# Designing a minibinder against RsfS

The target was the ribosomal silencing factor RsfS from Cyanobacteriota.

Target sequence: MPEQNQFKMKLSQVTSPGSSNPSIPPTTDYYNVHEAADDSLSLALIIARAADERKAANIEILKVGEVSYLTNYFIIMTGFSKVQLRGISNAIQDQVYESLARHPLRVEGLSDANWVLHDYGDAIAHIFMPQEREFYNLEAFWGHAERIQY

Starting binder sequence: MNEFKKEAKDEVQGALMFLMKNPDPEGLEELKKAIRKVLKLLEKEPDEEFKEKLEKELEEILENIDDPKEMAKKLLKVMSEAIKNQ

In silico complex, binder last:
């Protein structure tokens, strides 16, 4: 069986700070183990948080694994200057390495910094200038994908 | 239909990522290859009205657009609308 049966809990707890939920079992650490077995989701969340710390705007995580053979997650975000896009790029790489000991398989677009791509295989980050994001509109193209809250 | 959506979207997305690295002339050719692969995938679709409409739009892109960014933009729009309506 796929590992999905071993981790029934989605990220529903992540968006409920201060929530008193007595149905959370004493095995919360067990669910964290199951979520850690989904390393692709952990990667996507780390990417999004690193980007957010560098003030990327409109960060979207798209769960595409059910609708794509290419990857499991897209993380799409906006930066507002070439310097910021490169800074976001560096922060993502640093934080992913610090947290997961992973490097991207490739990074594209850093020279022009209008659209920067980080391909980790099971997740792909897209860092856009605003006009490039509007021009390509990848969110609409993948509009059927589930959105993950971070 | 779900398999068509998956494979077609992947072909288009892959060509876009190739375009980033190799914009012209290789990126343009990769976009054209993606369109032709989508047309081939479309041959298997049973809905003739869907098929004929999308074939016409994709062939118009191949015939009328020589700029890789404009081709990518139009291709994404055409595919997004076609797949959304299923």
């Amino acid at each position: 069986m796929p590992e999905q049966n071993q981790f029934k809990m989605k990220l529903s707890q992540v968006t409920s700070p201060g929530s008193s939920n007595p149905s959370i079992p004493p095995t919360t650490d067990y669910y964290n183990v199951h979520e850690a077995a989904d390393d692709s989701l952990s990667l996507a969340l780390i990417i999004a948080r690193a980007a957010d710390e560098r003030k990327a705007a409109n960060i979207e995580i798209l769960k595409v694994g059910e609708v794509s053979y290419l990857t499991n997650y897209f993380i799409i975000m906006t930066g507002f200057s070439k310097v910021q896009l490169r800074g976001i790029s560096n922060a993502i790489q640093d934080q992913v390495y610090e947290s997961l000991a992973r490097h991207p398989l490739r990074v594209e677009g850093l020279s022009d910094a209008n659209w920067v791509l980080h391909d980790y295989g099971d997740a792909i980050a897209h860092i856009f200038m605003p006009q490039e994001r509007e021009f390509y509109n990848l969110e609409a193209f993948w509009g059927h994908a589930e959105r993950i809250q971070y | 239909m779900n398999e068509f959506k998956k494979e077609a979207k992947d072909e288009v997305q892959g060509a876009l990522m190739f375009l980033m690295k190799n914009p012209d002339p290789e990126g343009l050719e990769e976009l054209k290859k993606a369109i032709r692969k989508v047309l081939k995938l479309l041959e298997k679709e049973p809905d003739e009205e869907f098929k004929e409409k999308l074939e016409k739009e994709l062939e118009e892109i191949l015939e009328n657009i020589d700029d890789p960014k404009e081709m990518a933009k139009k291709l994404l729009k055409v595919m997004s609308e076609a797949i959304k309506n299923q």

All structures and effects on binding described here were computational predictions, not measurements.

## 1. D10→W

Following D10→W, predicted binding fell far below that of the starting design, the first parent. In binder helix 1, D10 had hydrogen-bonded to target S68 and the backbone of Y69 and L70. The mutant could not be docked reliably, probably because tryptophan was too bulky for this loop and could not accept those bonds.

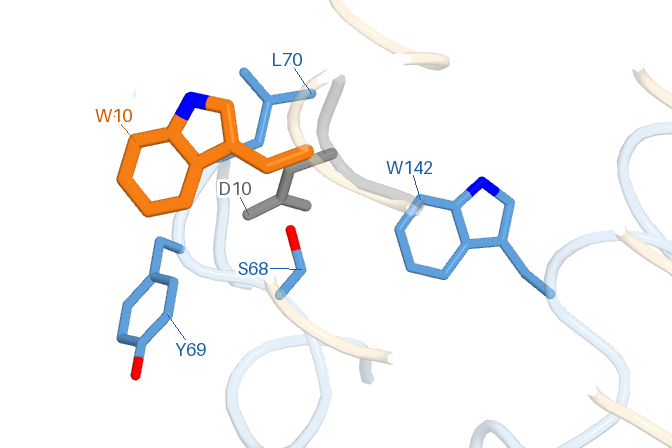
D10→W overlaid on the parent's pose near target S68, Y69, L70 and W142, with the old side chain gray, the new one orange and target residues blue. These views use one predicted model apiece and draw its polar contacts as dashes; a bond that most other predictions lack is treated as absent in the text.

## 2. K21→L

The computed binding outlook for K21→L was negative. Both side chains lay against target E108, but leucine offered no positive charge to complement the glutamate, a plausible reason for the loss.

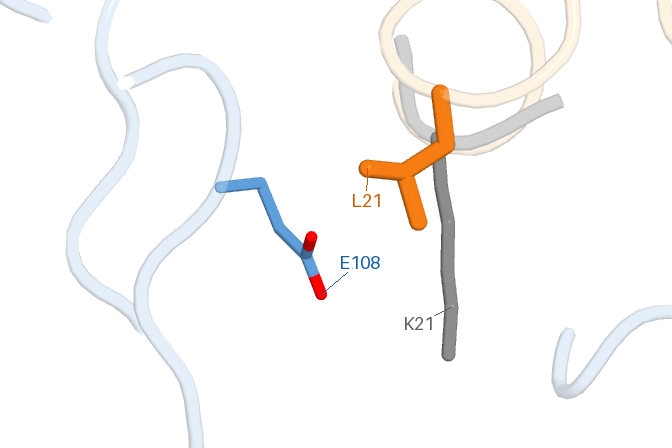
K21→L beside target E108.

## 3. G14→E

Mutant G14→E gave a predicted gain in affinity and became the parent. Glycine had made no lasting contact, whereas glutamate rested on target L70, and binder K21 gained a salt bridge to target E108. Replacing glycine may also have steadied helix 1.

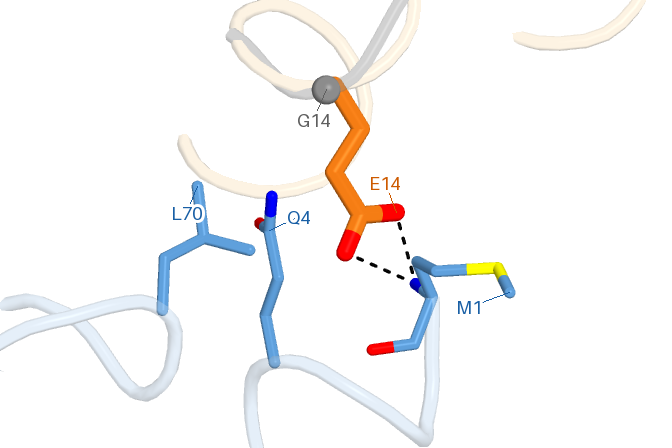
G14→E with target M1, Q4 and L70.

## 4. Q13→E

After Q13→E, modelled binding was severely impaired. Binder Q13 had nestled against target L70, F74 and W142, hydrogen-bonding to the last, and the mutant had no dependable bound arrangement. Since glutamate is nearly the same shape, the likely cause was the cost of burying charge among nonpolar groups.

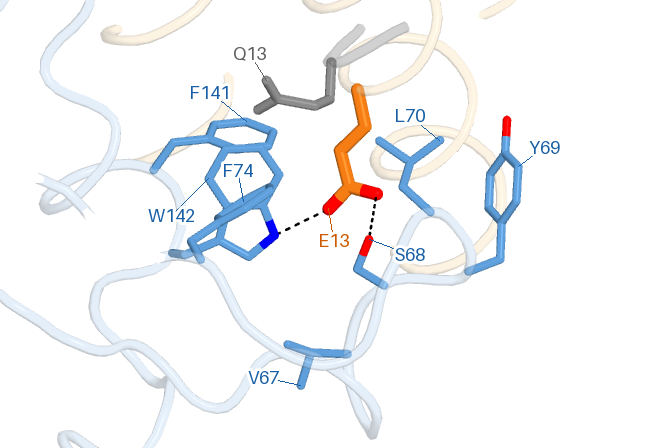
Q13→E amid target residues including L70, F74, F141 and W142.

## 5. K6→Y

For K6→Y, the predicted outlook was unfavorable. Binder K6 had lain along target V67, S68 and Y69 and hydrogen-bonded to the E66 backbone, while tyrosine touched only V67. The bond from binder E3 to target Y69 and the K21 salt bridge also disappeared. A rigid ring apparently followed this loop less well than a flexible chain.

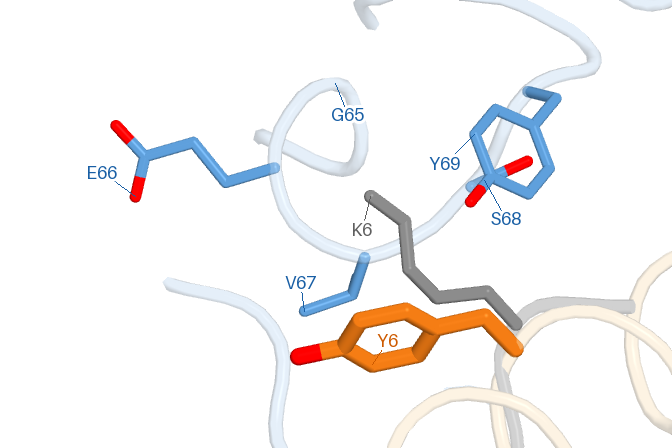
K6→Y along the target loop from G65 to Y69.

## 6. E14→Q

Mutant E14→Q matched the parent in predicted affinity, and E14 was retained. Glutamine kept the contact with target L70, suggesting that the negative charge was dispensable.

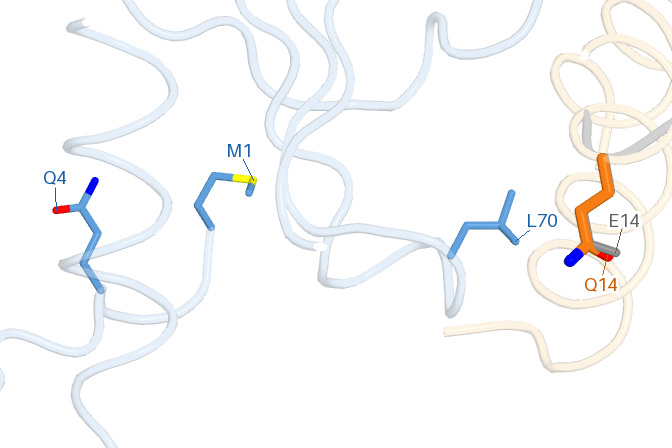
E14→Q with target M1, Q4 and L70.

## 7. D10→N

With D10→N, computed binding weakened sharply. Asparagine still hydrogen-bonded to target S68 and the Y69 backbone but no longer touched L70. Binder Q13 also lost its bond to target W142, and binder L16 its contact with target Y136. The loop's hydrogen-bond donors probably preferred a charged carboxylate to a neutral amide.

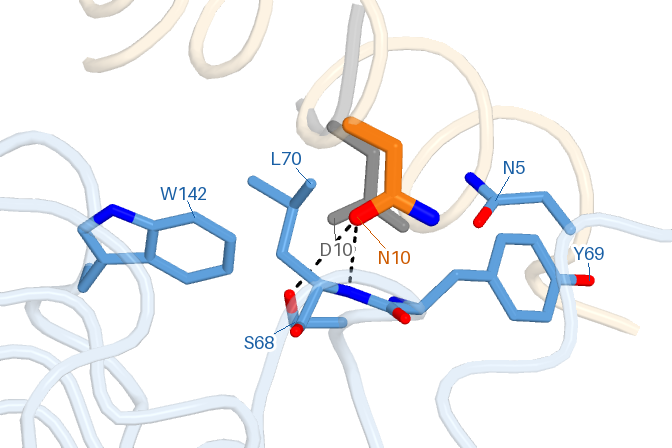
D10→N near target S68, Y69, L70 and W142.

## 8. Q13→D

The modelled outlook for Q13→D was strongly negative. Aspartate reached target L70 and F74 but lost W142, and the binder's K21 salt bridge was absent. As with glutamate, an acid seemed ill suited to this nonpolar pocket.

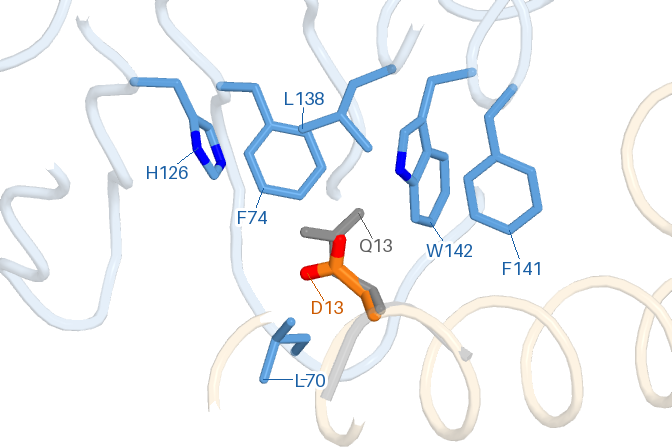
Q13→D among target residues including L70, F74 and W142.

## 9. E14→N

Mutant E14→N left predicted affinity essentially level and was not adopted. The shorter asparagine still met target L70, so length appeared to matter little.

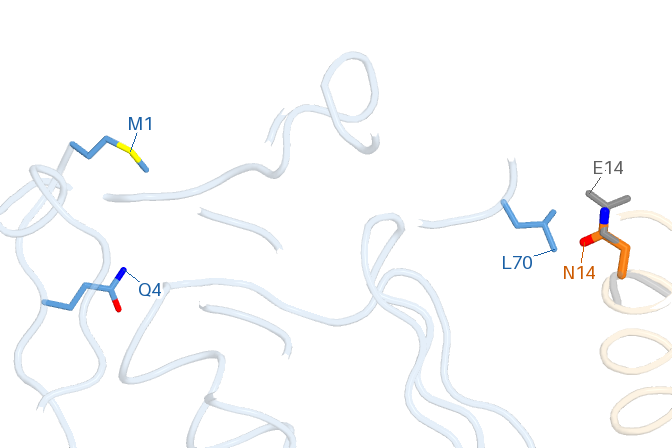
E14→N with target M1, Q4 and L70.

## 10. L16→V

Following L16→V, predicted binding improved greatly, and this mutant became the parent. Valine touched target W115 and Y136, just as leucine had. Binder M20 picked up a contact with target V116, while the K6 hydrogen bond and K21 salt bridge were lost. These shifts did not explain so large a gain, although a smaller side chain may have seated helix 1 more comfortably against the rings.

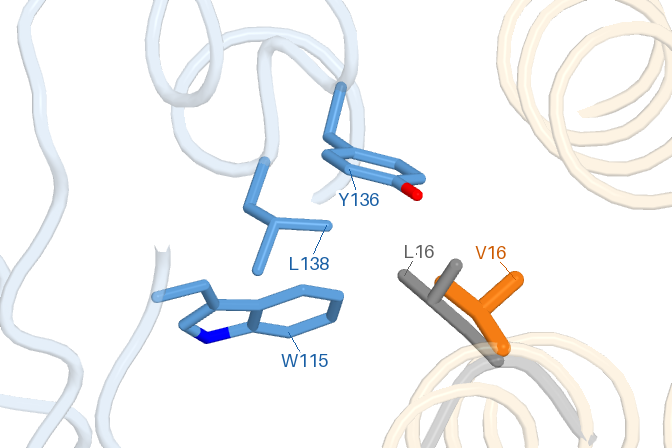
L16→V facing target W115, Y136 and L138.

## 11. E14→Q

In the V16 background, E14→Q had a neutral computed outlook. The contact with target L70 again survived removal of the charge, and the parent was kept.

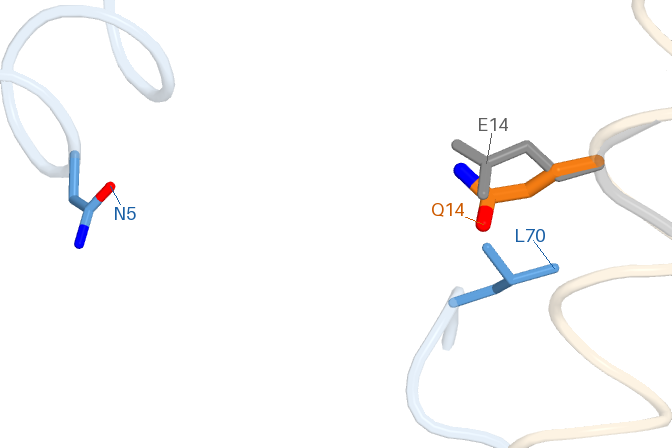
E14→Q with target N5 and L70.

## 12. K9→D

Mutant K9→D showed a large predicted loss of affinity. Binder K9 had lain on target F141 and W142 and hydrogen-bonded to the F141 backbone. Aspartate kept the packing but lost the bond, and a new contact between binder K69 and target Y136 did not compensate. A short, negative side chain was probably a poor partner for these aromatic rings.

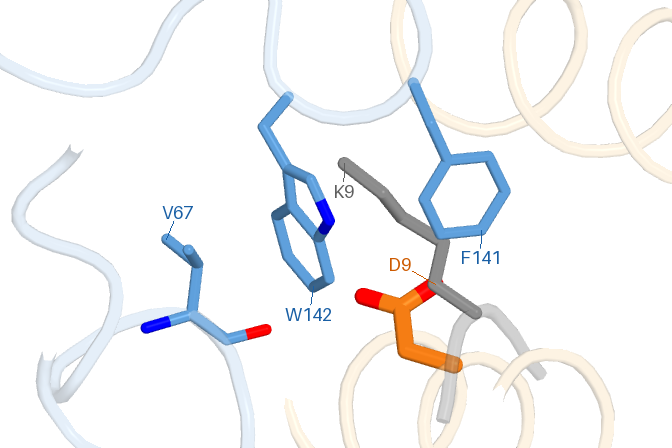
K9→D near target V67, F141 and W142.

## 13. E14→M

After E14→M, modelled binding was effectively unchanged, so E14 stayed. Methionine also leaned on target L70, with no evident reward for being more hydrophobic.

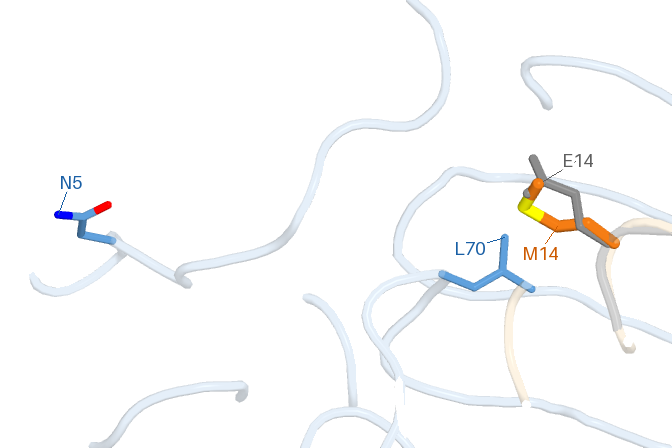
E14→M with target N5 and L70.

## 14. E7→D

The predicted outlook for E7→D was poorer than the parent's. Both acids merely grazed target Y69, so contacts did not account for the decline. Aspartate's lower helix propensity may have contributed.

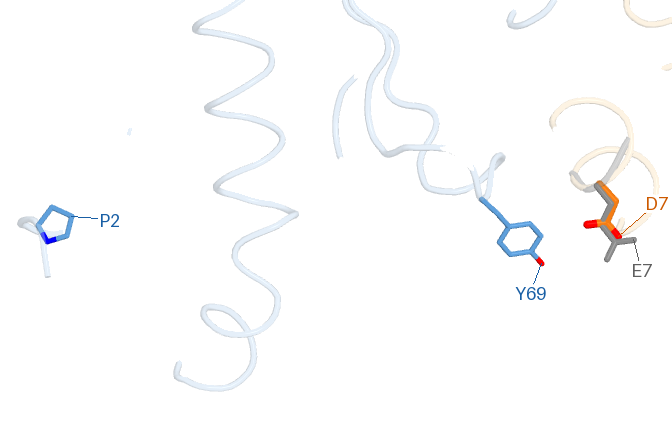
E7→D near target P2 and Y69.

## 15. K9→F

Mutant K9→F raised predicted affinity and became the parent. Phenylalanine gave up the backbone hydrogen bond but kept target F141 and W142 and extended to H144. Binder I83, in helix 4, also gained contact with H144, while binder M17 lost target I124. Aromatic packing seemed to outweigh the missing bond, which suggested that aspartate's charge and small surface had been its real drawbacks here.

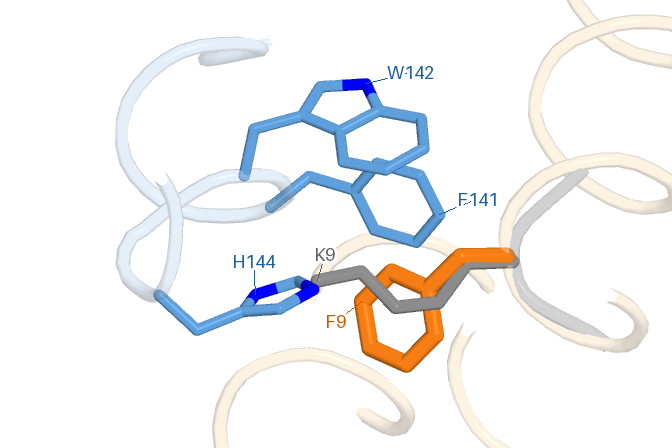
K9→F against target F141, W142 and H144.

## 16. K21→R

With K21→R, computed binding stayed about the same, and lysine was retained. Arginine formed a salt bridge with target E108 but also approached the positive target R106. Attraction and repulsion may have cancelled.

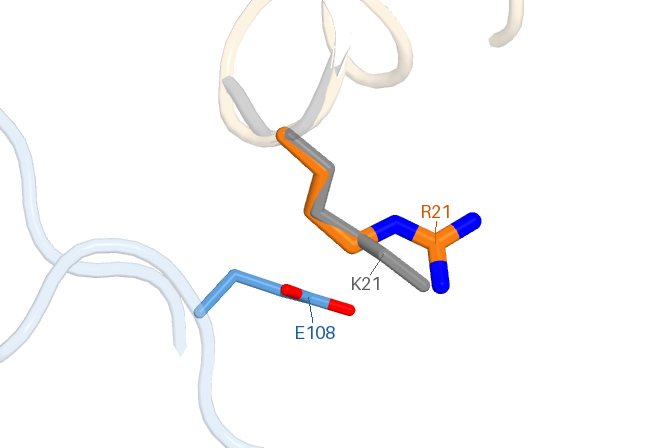
K21→R beside target E108.

## 17. Q13→M

The modelled outlook for Q13→M was neutral, and the parent stood. Methionine lost the hydrogen bond to target W142 but added L138 and F141 to the packing against L70, F74 and W142. Binder E7 lost touch with target Y69. Nonpolar contact could apparently replace the bond, consistent with charge having been the problem for the acidic mutants.

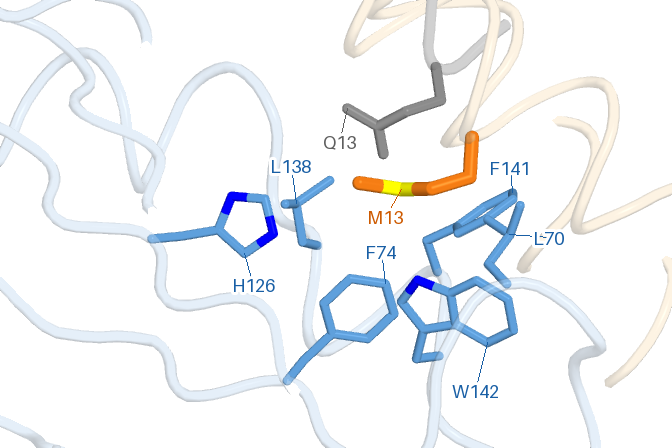
Q13→M among target L70, F74, H126, L138, F141 and W142.

## 18. E14→L

Mutant E14→L was on a par with the parent in predicted affinity and was not carried forward. Leucine touched target L70 like every other replacement for glycine, suggesting that having a side chain mattered more than its chemistry.

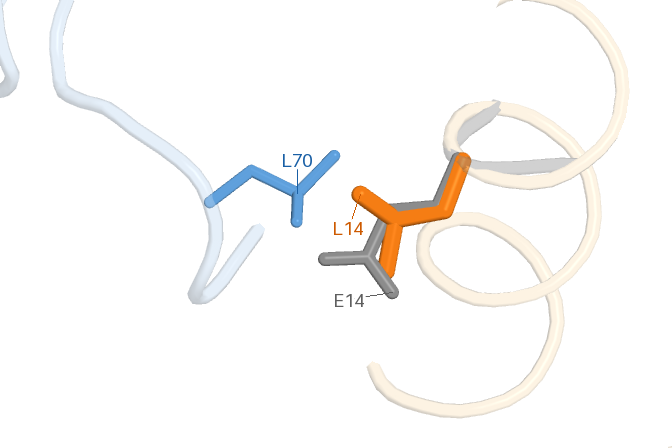
E14→L beside target L70.

## What the predictions favored

The best design combined G14→E, L16→V and K9→F. Its interface was modelled with confidence, and its predicted binding was far better than that of the starting design.

Final binder sequence: MNEFKKEAFDEVQEAVMFLMKNPDPEGLEELKKAIRKVLKLLEKEPDEEFKEKLEKELEEILENIDDPKEMAKKLLKVMSEAIKNQ

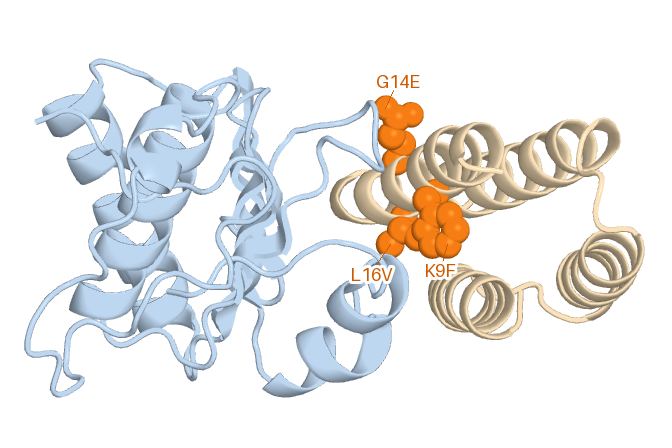
The final complex, with the target pale blue, the binder pale orange and the side chains that differ from the start as orange spheres.

Binder helix 1 carried most of the interface. The predictions favored aspartate at position 10 to grip the target loop from S68 to L70, and an uncharged, fairly long residue, glutamine or methionine, at position 13 against target L70, F74 and W142. They preferred phenylalanine at position 9 against target F141, W142 and H144, and the compact valine at position 16 against target W115 and Y136.

Around this core, they favored lysine at binder position 6, glutamate at 7 and a positive residue at 21, near target E108. Position 14 accepted every tested alternative to glycine. Other contacts went untested by mutation: binder M17 and M20 covered the target strand from W115 to L117, while in helix 4, binder K69 paired with target E132 and binder L76, M79 and S80 rested on target F141.

The predictions argued most strongly against acids at binder positions 9 and 13, where the target is largely aromatic, and against replacing D10 with either a bulky ring or a neutral amide. Tyrosine at 6, aspartate at 7 and leucine at 21 carried smaller but clear predicted costs.